# Fitting a nanobody to a helical site on a DUF4142 protein

A helical surface that mixes leucines with charged side chains poses a chemical problem: a binder must cover the nonpolar parts without stripping water from polar groups it cannot pair. Here a nanobody faced such a site on a DUF4142 domain-containing protein from Xanthomonadaceae. All structures and binding effects described were predicted by computation, not measured in a laboratory.

Target sequence: MIGKVFKLALLAGAGVAAWKAATRHAPGSFYEQALRSGAAEVEASKSAQLRGASAELRRFAQEMEHDHNELNQQLSEASGLEVPQPDARQLAMLRQLDANQGAEYDRAWLRHMARSHAKAIRLYQQTVDHAGPGAQVASKALPKLREHARRVEELQRTPREVRSTEPQATI

Starting nanobody: QVQLVESGGGLVQPGGSLRLSCAASRSISSLNLVGWYRQAPGKERESVASHRFGGPPSYADSVKGRFTISRDNAKNTVYLQMNSLKPEDTAVYYCTTYAYGEPGISWGQGTQVTVSS

Backbone model:
Amino acid sequence: MIGKVFKLALLAGAGVAAWKAATRHAPGSFYEQALRSGAAEVEASKSAQLRGASAELRRFAQEMEHDHNELNQQLSEASGLEVPQPDARQLAMLRQLDANQGAEYDRAWLRHMARSHAKAIRLYQQTVDHAGPGAQVASKALPKLREHARRVEELQRTPREVRSTEPQATI
Amino acid sequence: QVQLVESGGGLVQPGGSLRLSCAASRSISSLNLVGWYRQAPGKERESVASHRFGGPPSYADSVKGRFTISRDNAKNTVYLQMNSLKPEDTAVYYCTTYAYGEPGISWGQGTQVTVSS
Repeated sequence: MIGKVFKLALLAGAGVAAWKAATRHAPGSFYEQALRSGAAEVEASKSAQLRGASAELRRFAQEMEHDHNELNQQLSEASGLEVPQPDARQLAMLRQLDANQGAEYDRAWLRHMARSHAKAIRLYQQTVDHAGPGAQVASKALPKLREHARRVEELQRTPREVRSTEPQATI
Repeated sequence: QVQLVESGGGLVQPGGSLRLSCAASRSISSLNLVGWYRQAPGKERESVASHRFGGPPSYADSVKGRFTISRDNAKNTVYLQMNSLKPEDTAVYYCTTYAYGEPGISWGQGTQVTVSS
């Protein structure tokens, strides 16, 4: 009994050490990657609230900003790290989105959100699966991230110009 | 939180021009995206123009070639130059912006533009 508890504690410590070693040659720890990703989602969502062509997309972008601000706060509190300012790659992505207008902006934003959420879900799920630092925050966040991805996929399948840019006669 | 105050609205004849101003309570060099929206009575608020610092401006199709968004960092002011105004440009015009890393989007209180003969 003592040996099993000690092995579990040692595995948890070894898990932290292995996590740190892996991130020394990669784009950062789980918390660093998650905060960077979440900061980018907030900025892209603020952009879509102003630039989105469809009212439905602008409303969804407001939800996206709210949810990722909450997640970023949880990640920041759990890690002691601040939410980062946008880096040069994230600024370039925002400029690329801004090069589009109207329905093309909406399609580009949804494409970005689909890719970024797929990447985030893989990162969060891997962290849970390996019981790494942040596994509890990751486990709690995964349902919302999967819901965001599902809604993005639904919006990608629906013609935006027809639903979002025409006056709503029946509403 | 950025406070925004619009000015420069008024009554103008079709074909006329107006320049809207939006004074910001802090340095606009820290504001990443600035924009102008408008809302006519009984209609949804619609995007008119937006500009990300360091990138090209974007315009609604209905105003392209007539409206120009610009910034003056020294005066902490965003502008909307409106030329060749039409009656359908009649609306309350709102300035909007955000800063990186801060939650939410800031909105002004609006300035009325009326295009009528």

Numbering runs sequentially along each chain, not by an antibody scheme. At the start, binder L33, Y37, T96, Y98, I105 and W107 gathered around target L50, while the CDR3 backbone hydrogen-bonded to target E43, K46 and E65. Each variant carried swaps in the binder and was compared with the reference, the best design up to that point.

## A99I

Binder A99, in CDR3, made a backbone hydrogen bond to target K46. Swapping it for isoleucine greatly improved predicted binding, and this variant became the reference.

I99 itself only grazed K46, so its contacts did not explain the gain. Elsewhere, binder Y37 reached target R58, and the backbone of binder P56 bonded to target R51. Isoleucine branches at its β-carbon, which restricts the backbone and may have helped shape the loop.

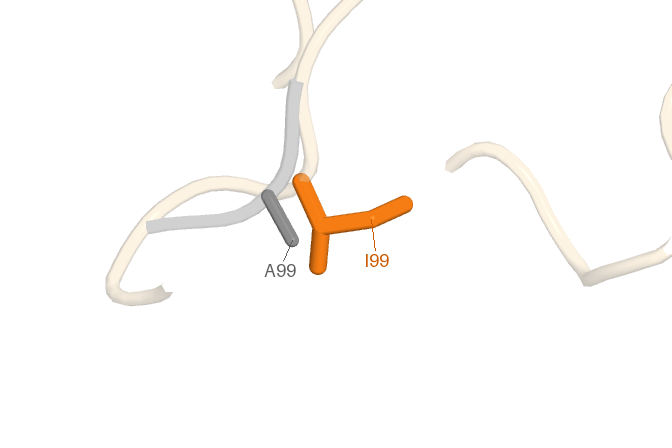
The A99I swap, with the old side chain gray and the new one orange; target residues, blue in close-ups, are too distant to be drawn here. The close-ups each come from a single predicted structure, whose polar contacts are dashed; the discussion ignores those that don't recur across predictions.

## R52H and P56F

In CDR2, R52 formed a salt bridge with target D98, hydrogen-bonded to target S47 and lay against target L94. Binder P56 touched D98 and bonded through its backbone to target R51. With histidine and phenylalanine in their places, predicted binding was sharply reduced.

H52 kept only a contact with D98, and F56 found no lasting partner. Losing the proline's contacts and rigidity was a plausible cause, though the swaps were not tested separately.

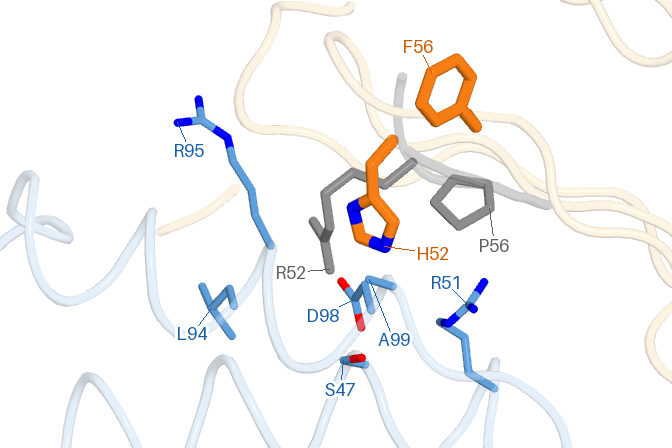
R52H and P56F near target S47, R51, L94 and D98.

## Y98L

Binder Y98, in CDR3, rested against target K46 and S47. Leucine in its place reduced predicted binding, so the reference stood.

L98 contacted target K46 and L50, a reasonable setting for an aliphatic side chain. However, binder Y37 lost target R58, and binder S58 lost target R51. The smaller residue may have fitted poorly with the neighbors it had in this variant.

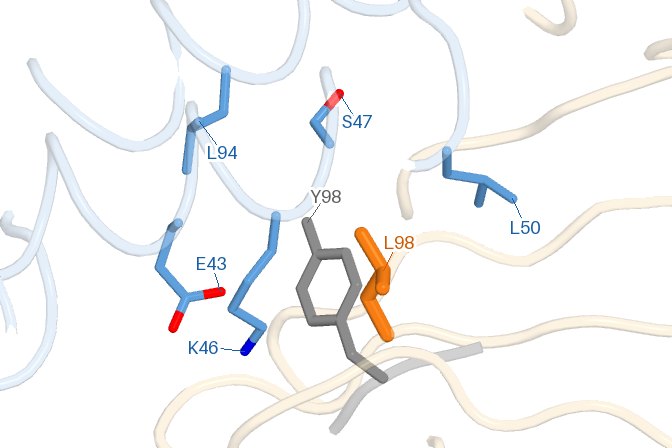
Y98L beside target E43, K46, S47 and L50.

## L33V and Y98L

This variant combined Y98L, again replacing the tyrosine against target K46 and S47, with a swap of CDR1 residue L33, which touched target S47 and L50. Predicted binding improved, and both swaps entered the reference.

V33 sat against target L50 and R51, and L98 against K46 and L50. Binder S50 gained a hydrogen bond to the target L50 backbone, and binder Y100 gained one to target D98. Because Y98L alone had been unfavorable, L33V made the difference in this background. The shorter valine perhaps let the surrounding residues settle around L50.

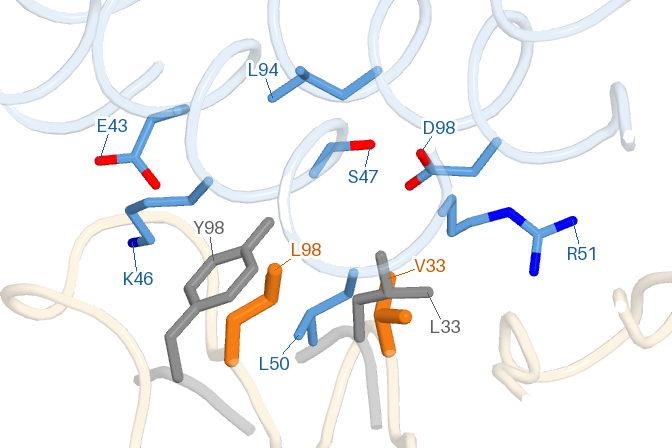
L33V and Y98L around target K46, S47, L50 and R51.

## S58L

Binder S58, in CDR2, only brushed target R51, Q101 and G102. Predicted binding was greatly reduced when it became leucine.

L58 did lie against R51, but binder S50 and P56 both lost their hydrogen bonds to that arginine, and binder R52 came close to its like charge. The added bulk probably disturbed the polar arrangement around R51, trading hydrogen bonds for a nonpolar contact.

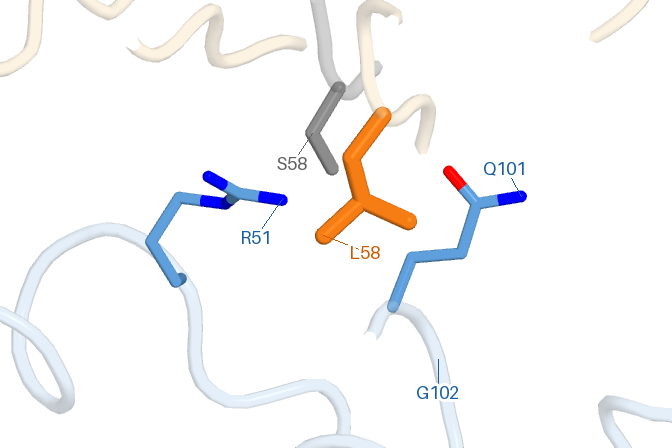
S58L near target R51, Q101 and G102.

## I99L

Binder I99, which held target K46 through its backbone, was swapped for its isomer leucine. The result was a large reduction in predicted binding.

The backbone bond survived, but the nanobody shifted on the target. Binder V33 lost target R51, and framework residue E44 lost its salt bridge to target R59. Isoleucine had now outperformed both alanine and leucine, suggesting that β-branching mattered more than size or hydrophobicity alone.

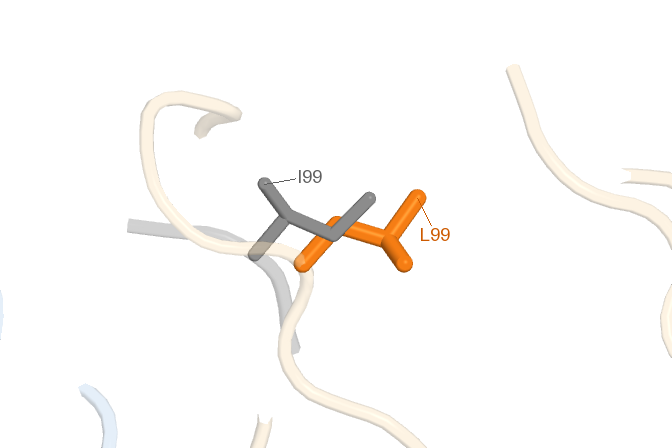
I99L, with the old binder laid onto the new pose and no target residue near enough to draw.

## G101V and I105H

In CDR3, the backbone of G101 hydrogen-bonded to target E43 and Q85, while I105 lay across target K46, Q49 and L50. Introducing valine and histidine left predicted binding much reduced.

V101 touched target Q85 and L91 but lacked the glycine's hydrogen bonds, and H105 retained only K46. Valine may have been unable to adopt the glycine's backbone shape, or histidine may have covered the patch poorly. Either swap could have been responsible.

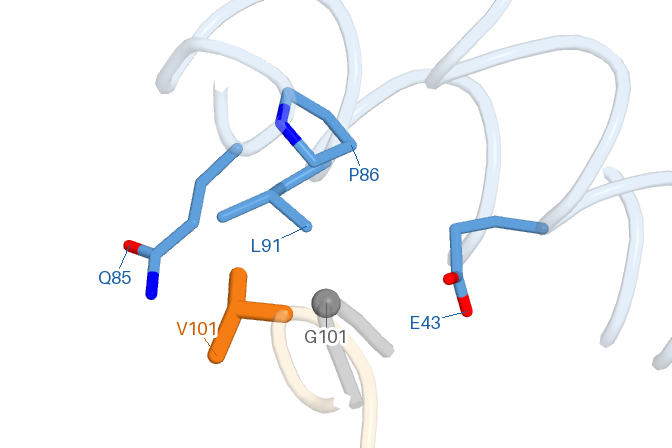
G101V near target E43, Q85, P86 and L91.

## Y100I and I105V

Binder Y100 contacted target E43, S47, L91 and L94 and hydrogen-bonded to target D98. Binder I105 covered target K46, Q49 and L50. Shortening them to isoleucine and valine reduced predicted binding.

The binding pose moved. V105 kept the same partners, whereas I100 touched target E43, P86 and L91 without reaching L94 or D98. That pointed toward the loss of tyrosine's length and hydroxyl, although the valine could have contributed.

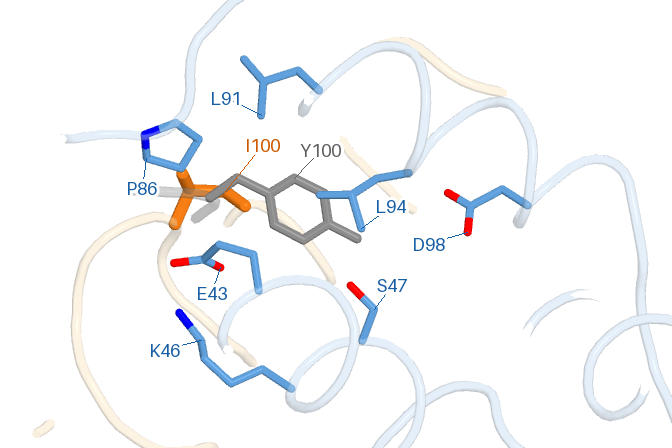
Y100I among target E43, S47, P86, L91, L94 and D98.

## G104E

Binder G104, in CDR3, made only glancing contact with target K46 and E65. Glutamate here reduced predicted binding severely.

The complex could not be placed with confidence, so no new contacts could be read. Repulsion from E65 was one possible cause, and a need for glycine's small size or flexibility was another.

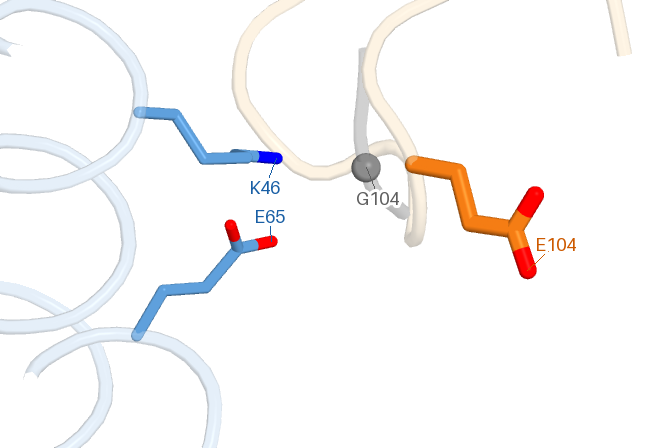
G104E near target K46 and E65.

## S58R and G104R

Arginine replaced both binder S58, at the fringe of target R51, Q101 and G102, and binder G104, beside target K46 and E65. Predicted binding was reduced by a wide margin.

Again, no reliable arrangement emerged. R58 of the binder could have crowded or repelled target R51, which left the role of R104 uncertain. Still, both charges had now accompanied a loss at position 104, consistent with a need for glycine itself.

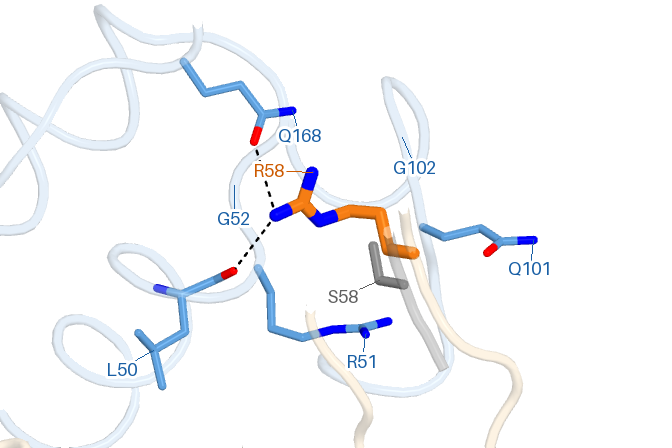
S58R near target L50, R51, Q101 and G102.

## V33Y and P56Q

Binder V33 touched target L50 and R51, while binder P56 bonded to R51 and rested on target A99. The variant with tyrosine and glutamine showed reduced predicted binding.

Y33 kept the valine's partners, but Q56, like F56 earlier, made no persistent contact. The nanobody moved, and binder E44 exchanged target R59 for R58. Extra bulk at position 33, the missing proline, or both may have unseated it.

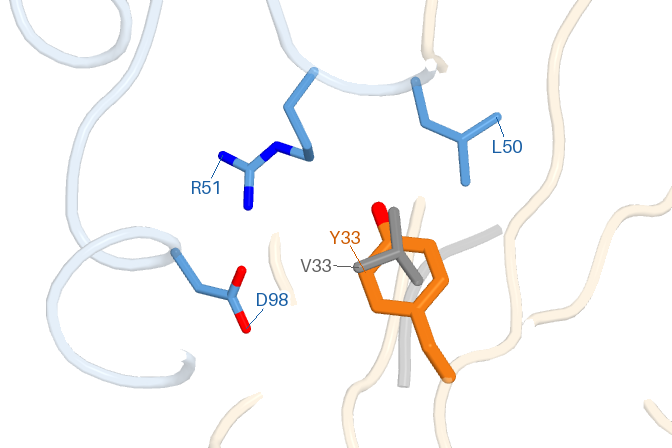
V33Y near target L50, R51 and D98.

## R52A and F53R

By this stage binder R52 lay against target D98 without its earlier salt bridge, and binder F53 had no regular target contact. Swapping them for alanine and arginine improved predicted binding, and the pair was carried forward.

A52 touched both target R51 and D98, while R53 remained unengaged. Removing a long, positive side chain near R51 may have eased crowding or repulsion. Replacing an apparently exposed phenylalanine may also have helped, so neither swap could take sole credit.

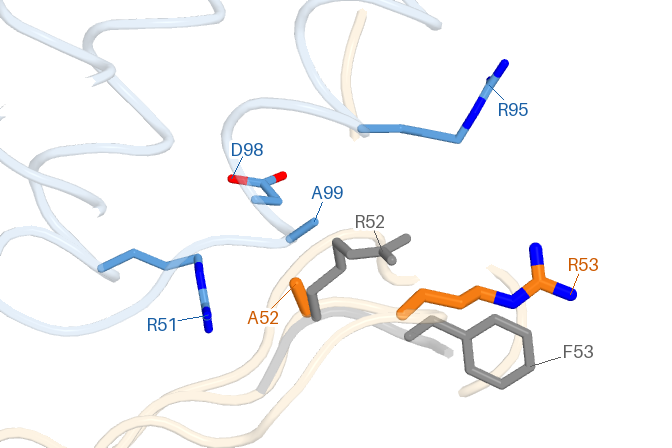
R52A and F53R near target R51, R95, D98 and A99.

## L98F and Y100F

Binder L98 contacted target K46 and L50. Binder Y100 touched target E43, S47 and L94 and hydrogen-bonded to target D98. Phenylalanine at both positions reduced predicted binding.

F98 added a contact with target S47. F100 lay against target E43, L91 and L94 but had no hydroxyl for D98, which bonded to binder N32 instead. The missing hydroxyl was a likely cost, echoing Y100I, though the larger ring at position 98 could also have mattered.

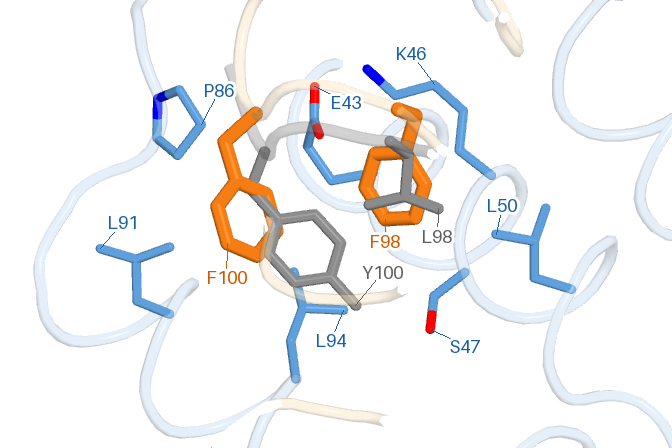
L98F and Y100F among target E43, K46, S47, L50, L91 and L94.

## V33H and T96W

Binder V33 met target L50 and R51, and binder T96, in CDR3, also touched L50. A steep reduction in predicted binding followed their replacement with histidine and tryptophan.

H33 turned to hydrogen-bond with target D98, while W96 lay against L50 and R51. The nanobody was displaced, breaking the salt bridge from binder E44 to target R59 and bringing binder R45 near the like charge of target R58. The rings probably overfilled the space around L50.

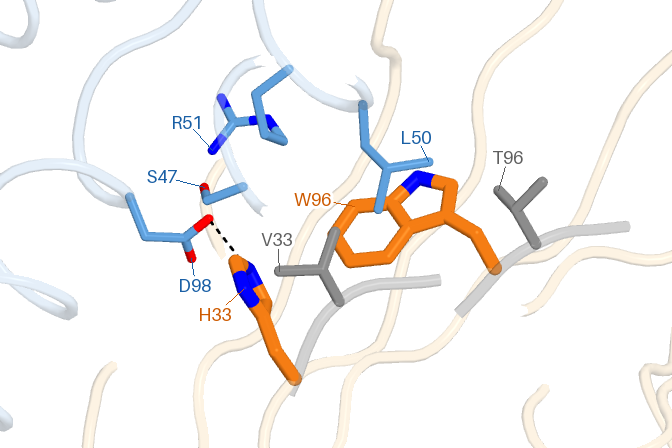
V33H and T96W near target S47, L50, R51 and D98.

## L98R and I105R

Binder L98 and I105 both lay against target K46 and L50, with I105 also touching target Q49. Making both arginine greatly reduced predicted binding.

Binder R98 formed a salt bridge with target E43 while keeping K46 and L50, and binder R105 paired with target E65. Yet R105 abandoned the isoleucine's patch, and binder I99 lost its backbone bond to K46. Exposed salt bridges compete with water, and these probably could not repay the lost contacts and the added positive charge beside K46.

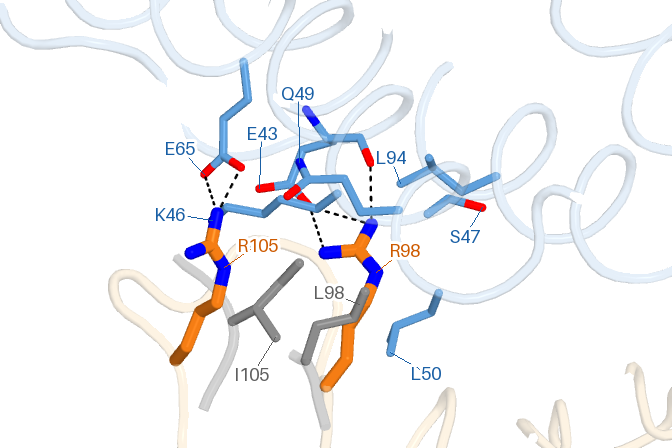
L98R and I105R near target E43, K46, Q49, L50 and E65.

## What the predictions favored at this site

The best design overall was the R52A and F53R variant, which also carried L33V, Y98L and A99I. Its interface was modelled with confidence, and its predicted binding was greatly improved over the start.

Final nanobody: QVQLVESGGGLVQPGGSLRLSCAASRSISSLNVVGWYRQAPGKERESVASHARGGPPSYADSVKGRFTISRDNAKNTVYLQMNSLKPEDTAVYYCTTLIYGEPGISWGQGTQVTVSS

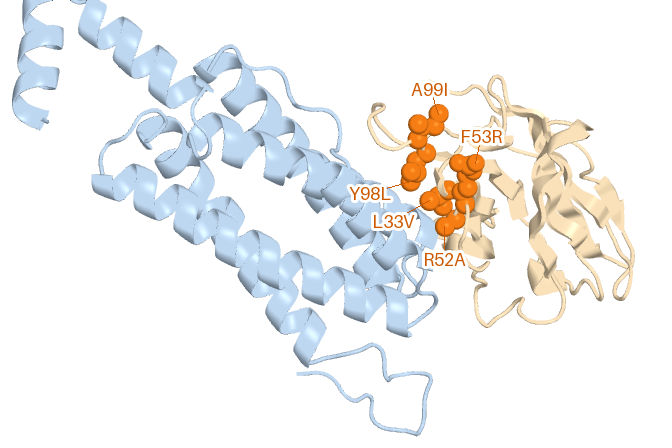
The final complex, with the target pale blue, the binder pale orange and the side chains that differ from the start as orange spheres.

The predictions favored compact side chains around target L50 and the nonpolar stem of K46: binder V33, T96, L98 and I105, with L98 favored only alongside V33. In CDR3, they favored β-branched I99, a tyrosine at position 100 reaching target L94 and D98, and glycines at 101 and 104. The backbone of binder I99, G101 and E102 supplied hydrogen bonds to target E43, K46 and Q85.

Around target R51, the preferred binder residues were small or constrained: S50, A52, P56 and S58. In the framework, Y37 bonded to the target Q49 backbone and E44 paired with target R59, though neither was swapped.

The predictions argued against extra bulk around target L50 or at binder position 58, replacing binder P56 or the CDR3 glycines, and trading nonpolar coverage for salt bridges. The preferences for I99, S58 and G104 rested on single swaps, while most others came from pairs and were less certain.